Client: What is the target?

Consultant: It is D-glycero-beta-D-manno-heptose 1-phosphate adenylyltransferase from Halanaerobium, or possibly one domain of it. The binder is a nanobody. Every structure and outcome here comes from computer prediction, and none has been confirmed by experiment.

Client: These are the sequences, each numbered consecutively, with no antibody numbering scheme.

Target: MTAKIMQLDELKAQAKKDKAESELLVFTNGCFDILHVGHIRYLKKAAALGDKLILAVNSDSSVKSLKGEMRPFVPESERLEMLAALEMVDYLVSFAEIDATKLIREIEPQIYVKGGDYRIEDLPEAETVYNYGGKIVLVTEVKGKSTTNLIQKIKQSKNEK

Starting nanobody: QVQLQESGGGLVQAGGSLRLSCAASGTISSDDDMGWYRQAPGKEREFVATINYGGSTYYADSVKGRFTISRDNAKNTVYLQMNSLKPEDTAVYYCAVLTIRRVGGRWEFAYWGQGTQVTVSS

Folding the sequences together gives this model.
Amino acid sequence: MTAKIMQLDELKAQAKKDKAESELLVFTNGCFDILHVGHIRYLKKAAALGDKLILAVNSDSSVKSLKGEMRPFVPESERLEMLAALEMVDYLVSFAEIDATKLIREIEPQIYVKGGDYRIEDLPEAETVYNYGGKIVLVTEVKGKSTTNLIQKIKQSKNEK
Amino acid sequence: QVQLQESGGGLVQAGGSLRLSCAASGTISSDDDMGWYRQAPGKEREFVATINYGGSTYYADSVKGRFTISRDNAKNTVYLQMNSLKPEDTAVYYCAVLTIRRVGGRWEFAYWGQGTQVTVSS
């Protein structure tokens, strides 16, 4: 479990070794605040694209910058612990930046994955990926399985009293 | 398993235009992207443009507005229309197919053409 959670320098060294052994690295990033089955299905689809899945997780401060002061609901250390338990996740790293461009530039994963609700032209990471000859794959999300949807259900149940 | 052949390179004066073509032999799936890269002498290969099977495009900032990528899926061919050419566009231009497929127990990720020379004189 702890062997999956790496600092960037460790991950760079591991990725260099993996690529030298002709392994195909898949990279995806996200908040993963309240884990749900949509996350699991997404990560399984991402992992199936290659040999190793790198999951980069927004730090607590990065999530606050992206989603507001009330987020995350689950602290970074607990999000990492839960994600480390997932069979399909090979390497985990956290980042404080607003996007994953720095990590991607330093690791150069062959495949970068985001959800199908994104457009490639809106991804800040896109040109960095293309510059080293990487491929971007958009994976369709499971309808009705989202952190936002779950939050709304909880709020509605409280308000209907 | 995919072979790529570029054509259309040559010598052109600054401000001129060229159209590159790249024909792919073998199977191209609907998940495959086609694109163009270039390499000037003494420099690393750099991204120029990419197009997916559905026609969505992405361009490097250095060529945006001057270059247009297109593809003909029936012919497995990708094109690069290069307008308003500058001396700094001088390079060998490579066609690429980016794929995710497993052949003989190994992942195949990218196929590259042999390149076509573009020279822009001032």

Where is the site?

Consultant: It spans a helical patch of the target, including I120, E121, A126, E127, Y130 and N131, and the strand residues L24, I111, K135 and V137. Loops contribute G50, D51, G133 and G134. Each round is compared with the reference, meaning the best design so far, which begins as the starting nanobody.

Client: What happens with Y58K and I100W?

Consultant: The pair is far less likely to bind, by the model. In the reference, the binder's Y58, in CDR2, lies against target I120, E121, A126, E127 and Y130 and hydrogen-bonds to the E127 backbone. I100, in CDR3, rests on target L24, I111 and K135. The variant has no reliable placement, so its contacts are unknown. Losing the ring or crowding the strands could each be responsible.

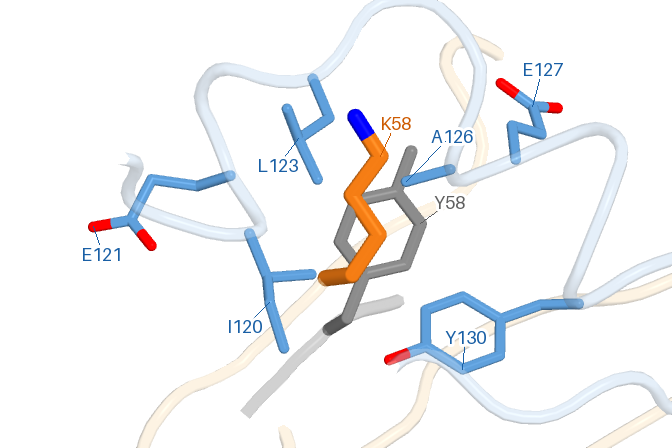
Binder change Y58K beside target I120, E121, L123, A126, E127 and Y130, with the old side chain gray, the new one orange and target residues blue. Here and below, any dashes link polar atoms that lie close in one sampled model; the description keeps to bonds found in a majority of the models.

Client: And Y58T with F109E?

Consultant: The model rates this much less likely to bind and again cannot place it with confidence. Threonine is probably too short to cover the patch that tyrosine spans. Glutamate puts a charge where F109, in CDR3, meets target L24 and Q110. The two effects cannot be separated, and both changes are dropped.

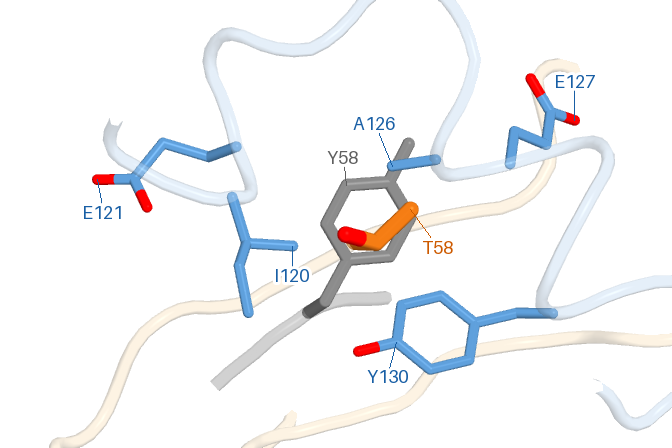
Binder change Y58T with target I120, E121, A126, E127 and Y130.

Client: What about Y58F and L98R?

Consultant: Together they make binding more likely, by the model, and both enter the reference. F58 keeps the tyrosine's packing partners while giving up its hydrogen bond. In CDR3, L98 only grazes target G133, G134 and K135, whereas R98 lies against Y130 and G133 and hydrogen-bonds to the G134 backbone. The binder's W107 also gains packing against target D51. Arginine's reach plausibly suits the exposed backbone of this loop, but neither change can claim the gain alone.

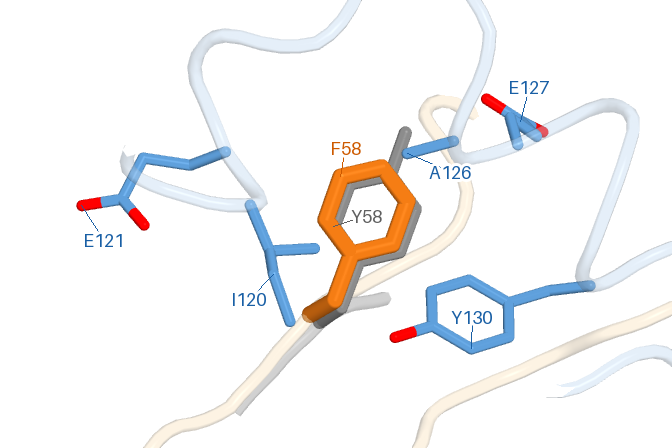
Binder change Y58F with target I120, E121, A126, E127 and Y130.

Client: How does F58I do by itself?

Consultant: It is less likely to bind in the prediction, so F58 stays. Isoleucine still reaches target I120, E121 and Y130 but loses A126 and E127, and the binder's R98 loses its bond to target G134. I infer that being hydrophobic is not enough here, and that a flat ring covers the patch better than a branched chain.

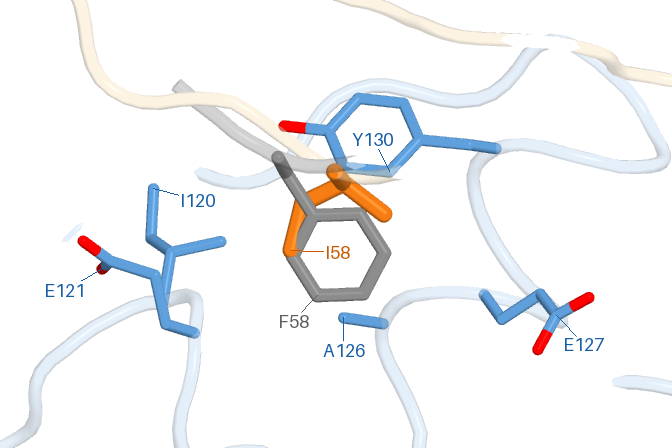
Binder change F58I with target I120, E121, A126, E127 and Y130.

Client: What does F109T do?

Consultant: By the model, it raises the likelihood of binding, and T109 joins the reference. The phenylalanine packs against target Q110, while threonine merely brushes L24. This single change earns the credit, although the contacts do not explain it. Perhaps a smaller residue lets CDR3 settle more comfortably.

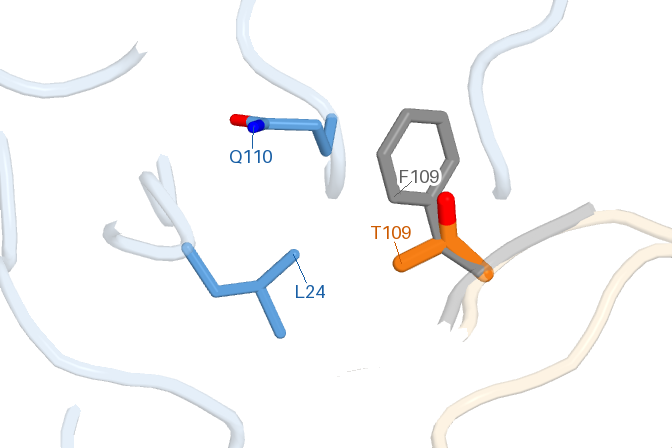
Binder change F109T with target L24 and Q110.

Client: And F58I combined with T99V?

Consultant: That comes out less likely to bind, by the model, and is set aside. I58 keeps most of the ring's partners but misses target E127. Position 99, in CDR3, hardly meets target K135 as either threonine or valine. R98 gains packing on K135, but in the binder's framework Y37 loses its contact with target G133, and F47 loses a backbone hydrogen bond to N131. The result agrees with F58I alone, with no sign that valine rescues it.

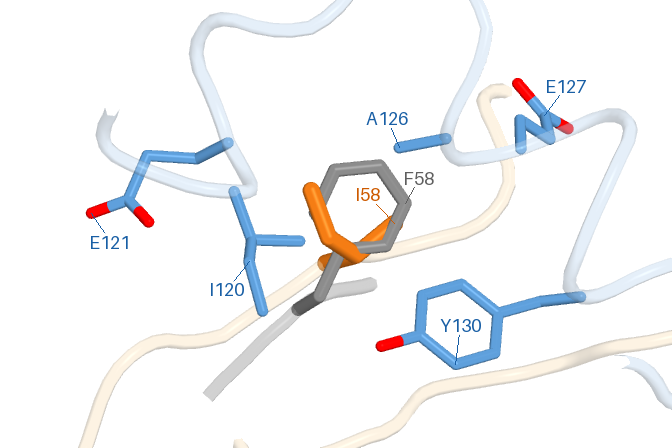
Binder change F58I with target I120, E121, A126, E127 and Y130.

Client: What about F58R with R98L?

Consultant: Binding becomes far less likely, the model says, so the reference stands. R58 hydrogen-bonds to the backbone of target I120, E121 and L123, but keeps packing only on E121 and Y130. L98 packs against target Y130 and G133, where R98 makes only light contact with G133, G134 and K135 in the current reference.

The binder's T109 gains contact with target Q110, while Y37 loses G133, W107 loses G50, and D61 loses its backbone bond to E127. The new hydrogen bonds apparently cannot offset the losses, though either change may contribute.

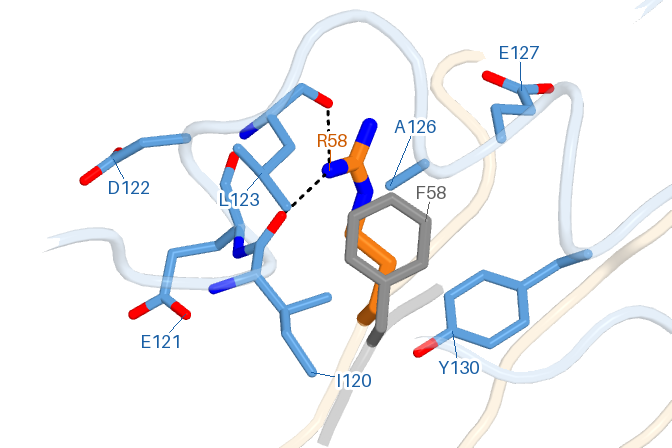
Binder change F58R with target I120, E121, D122, L123, A126, E127 and Y130.

Client: How does F58W fare?

Consultant: The model makes it much less likely to bind, and it is not kept. Tryptophan touches the same target residues as phenylalanine, yet the binder's Y37 loses target G133 and D61 loses its backbone bond to E127. The larger ring may push the neighboring framework out of position.

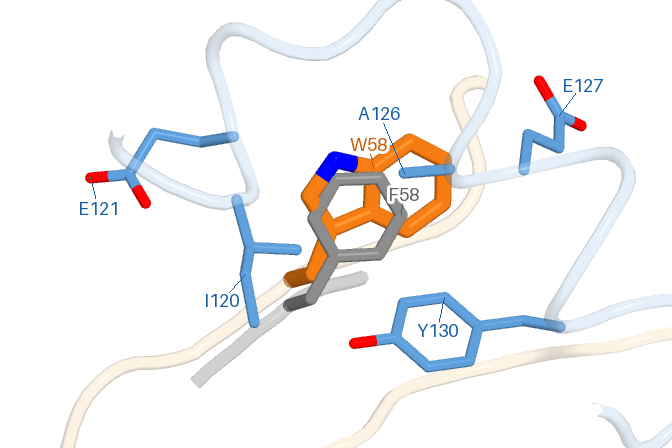
Binder change F58W with target I120, E121, A126, E127 and Y130.

Client: What happens with D31W and T109M?

Consultant: The variant is about as likely to bind as the reference, by the model, and does not replace it. In CDR1, W31 keeps the aspartate's backbone hydrogen bond to target K135 and adds packing on K135 and V137. M109 reaches target Q110, where threonine only skims L24, and the binder's I100 gains L24. However, Y37 loses packing on target Y130 and G133, and W107 loses G50. The gains and losses may cancel.

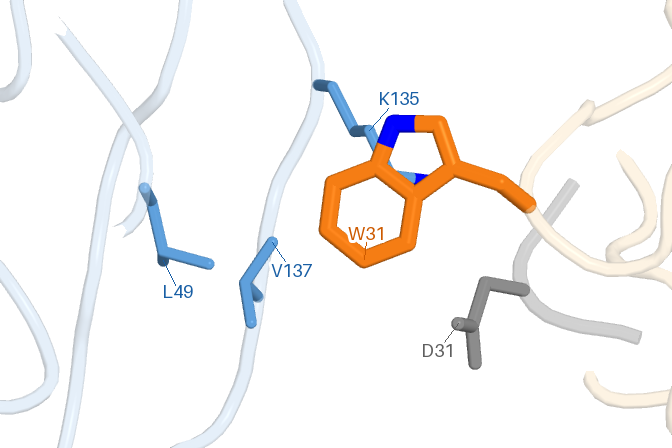
Binder change D31W with target L49, K135 and V137.

Client: And R102N with W107Y?

Consultant: These CDR3 changes leave it less likely to bind in the prediction, and neither is retained. R102 forms a salt bridge with target D51, whereas the shorter, neutral asparagine makes no lasting contact. W107 lies against target L24, G50 and D51 and hydrogen-bonds to D51, but tyrosine keeps only L24. The binder's Y37 also loses target G133. Both changes let go of D51, which probably explains the decline, though their shares are unknown.

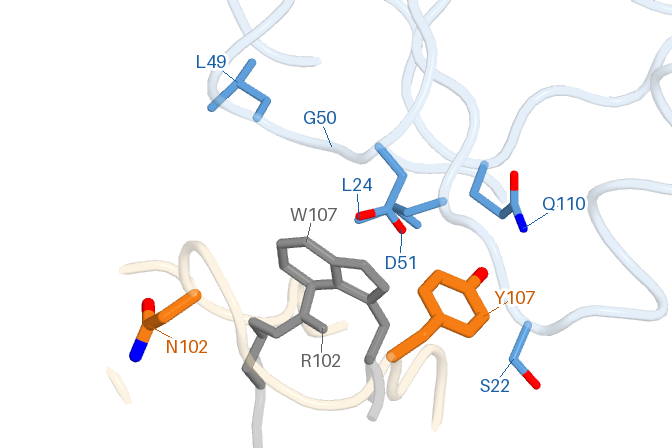
Binder changes W107Y and R102N with target S22, L24, L49, G50, D51 and Q110.

Client: What about F58Y and T109M?

Consultant: By the model, the likelihood of binding falls, so the reference is unchanged. Y58 keeps the ring's packing and restores the hydrogen bond to the target's E127 backbone. M109 packs against target L24 and Q110, more than threonine does, but the binder's Y37 loses packing on Y130 and G133. That loss appears in both variants with M109, so methionine may be involved, and the hydroxyl cannot be blamed alone.

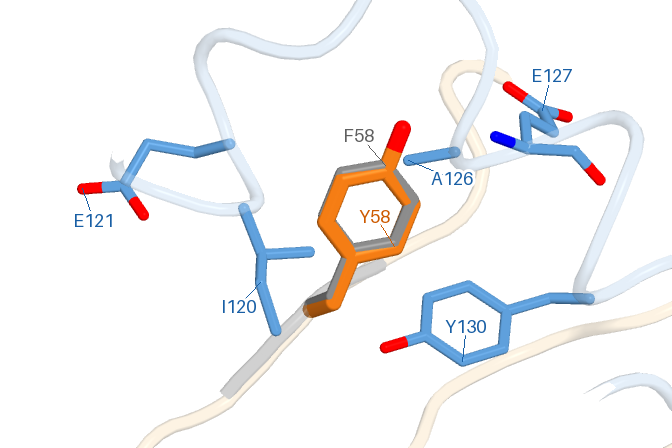
Binder change F58Y with target I120, E121, A126, E127 and Y130.

Client: What does G54A do?

Consultant: The modelled likelihood of binding is essentially unchanged, and glycine stays. Neither residue at this CDR2 position holds a steady contact with the target, so the added methyl probably has nothing to meet. The binder's Y37 loses target G133 here too, which suggests that this contact matters little by itself.

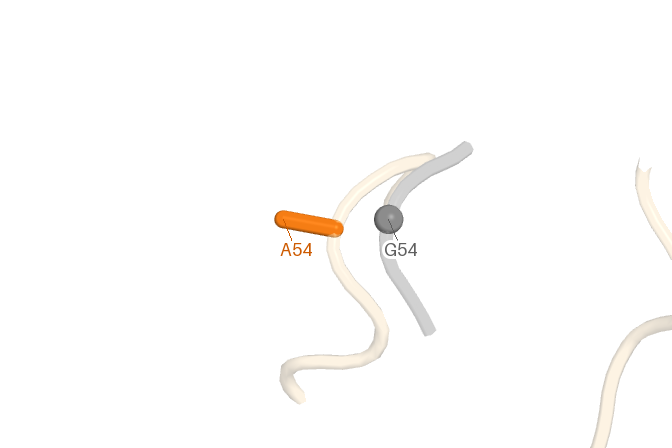
Binder change G54A, with no target residue near enough to draw.

Client: And F58K with W107D?

Consultant: This pair is far less likely to bind, by the model, and is discarded. No dependable pose emerges. It removes the F58 ring from the target's helical patch and the W107 ring from target L24, G50 and D51. Aspartate might also repel D51, but the individual effects are unresolved.

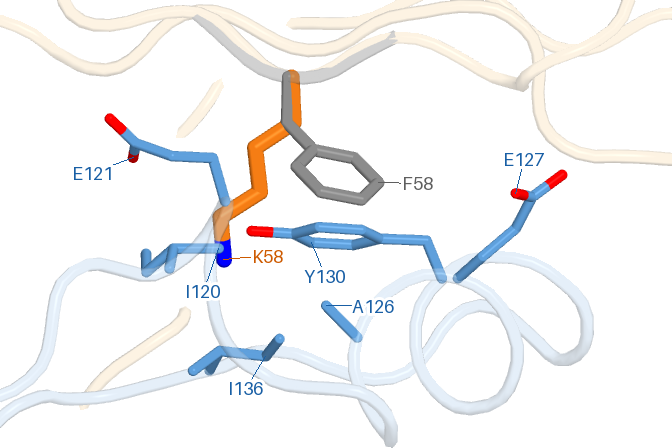
Binder change F58K, with the variant laid onto the earlier design's pose, beside target I120, E121, A126, E127, Y130 and I136.

Client: How about D32N and T50K?

Consultant: The model finds binding much less likely and gives no trustworthy placement, so neither carries forward. In the reference, the binder's D32, in CDR1, only lightly meets target K135, while T50, in CDR2, packs against Y130. A long, charged lysine may not fit beside that ring, though removing a negative charge near K135 could also matter.

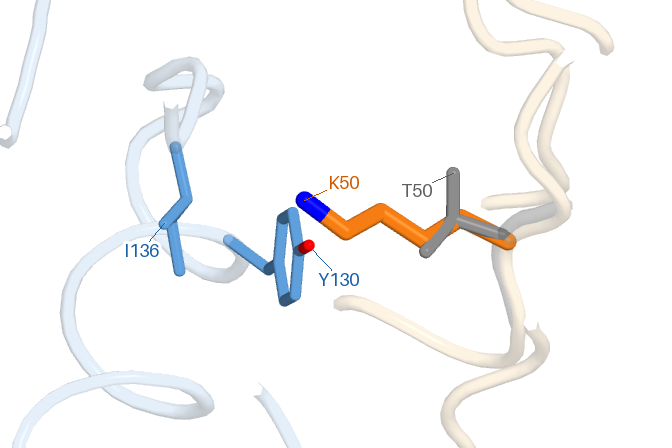
Binder change T50K, with the variant laid onto the earlier design's pose, beside target Y130 and I136.

Client: What happens with S29F and A110I?

Consultant: The design is more likely to bind, by the model, and becomes the reference. Position 29, in CDR1, has no persistent target contact before or after. In CDR3, the binder's A110 has none either, while I110 just reaches target G133, which Y37 lets go. These contacts do not account for the gain. An effect on loop shape is possible, and neither change is tested alone.

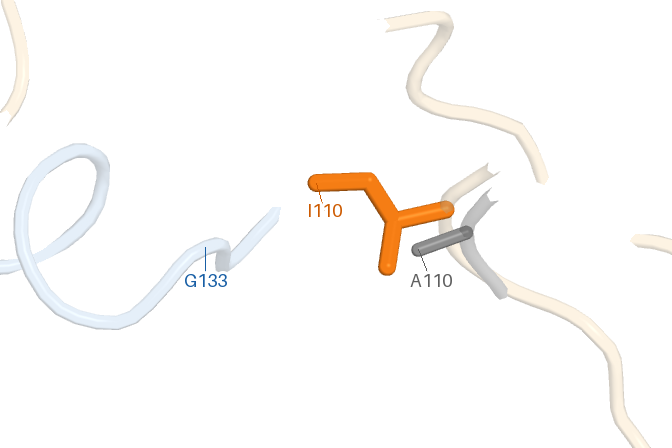
Binder change A110I with target G133.

Client: Which design is best overall?

Consultant: It is that one, carrying S29F, Y58F, L98R, F109T and A110I. By the model, it is far more likely to bind than the starting nanobody, and its interface is predicted with confidence.

Final nanobody: QVQLQESGGGLVQAGGSLRLSCAASGTIFSDDDMGWYRQAPGKEREFVATINYGGSTFYADSVKGRFTISRDNAKNTVYLQMNSLKPEDTAVYYCAVRTIRRVGGRWETIYWGQGTQVTVSS

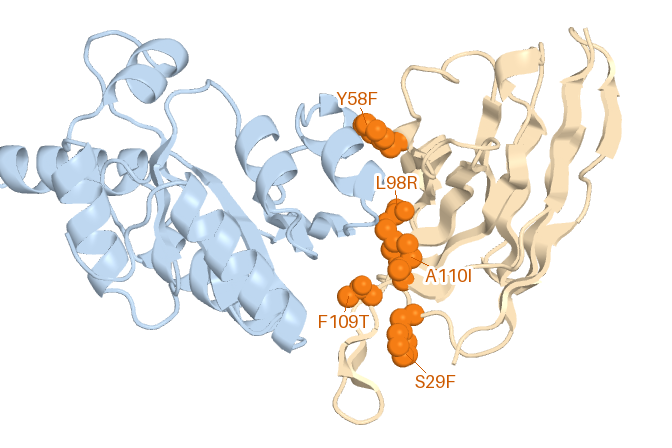
The whole final complex, with the target pale blue, the binder pale orange and side chains that differ from the start as orange spheres.

Client: So what does this target want from a binder?

Consultant: The predictions favor phenylalanine at binder position 58, spread across target I120, E121, A126, E127 and Y130. The binder's Y37, F47, compact T50 and R98 also gather around Y130, with R98 bonding to the G134 backbone.

At target K135, the favored design has a salt bridge from D33, a backbone hydrogen bond from position 31 and hydrophobic packing from I100. At target D51, it pairs the positive charge of R102 with the hydrogen-bonding ring of W107, which also covers L24. Threonine is preferred to phenylalanine at binder position 109.

The predictions argue against isoleucine or tryptophan at 58. They also disfavor charged or small residues there, lysine at 50 and giving up the D51 contacts, although those appear only in paired changes. Extra contacts alone are no sign of a better design, especially when they come at the cost of the framework's fit around target Y130.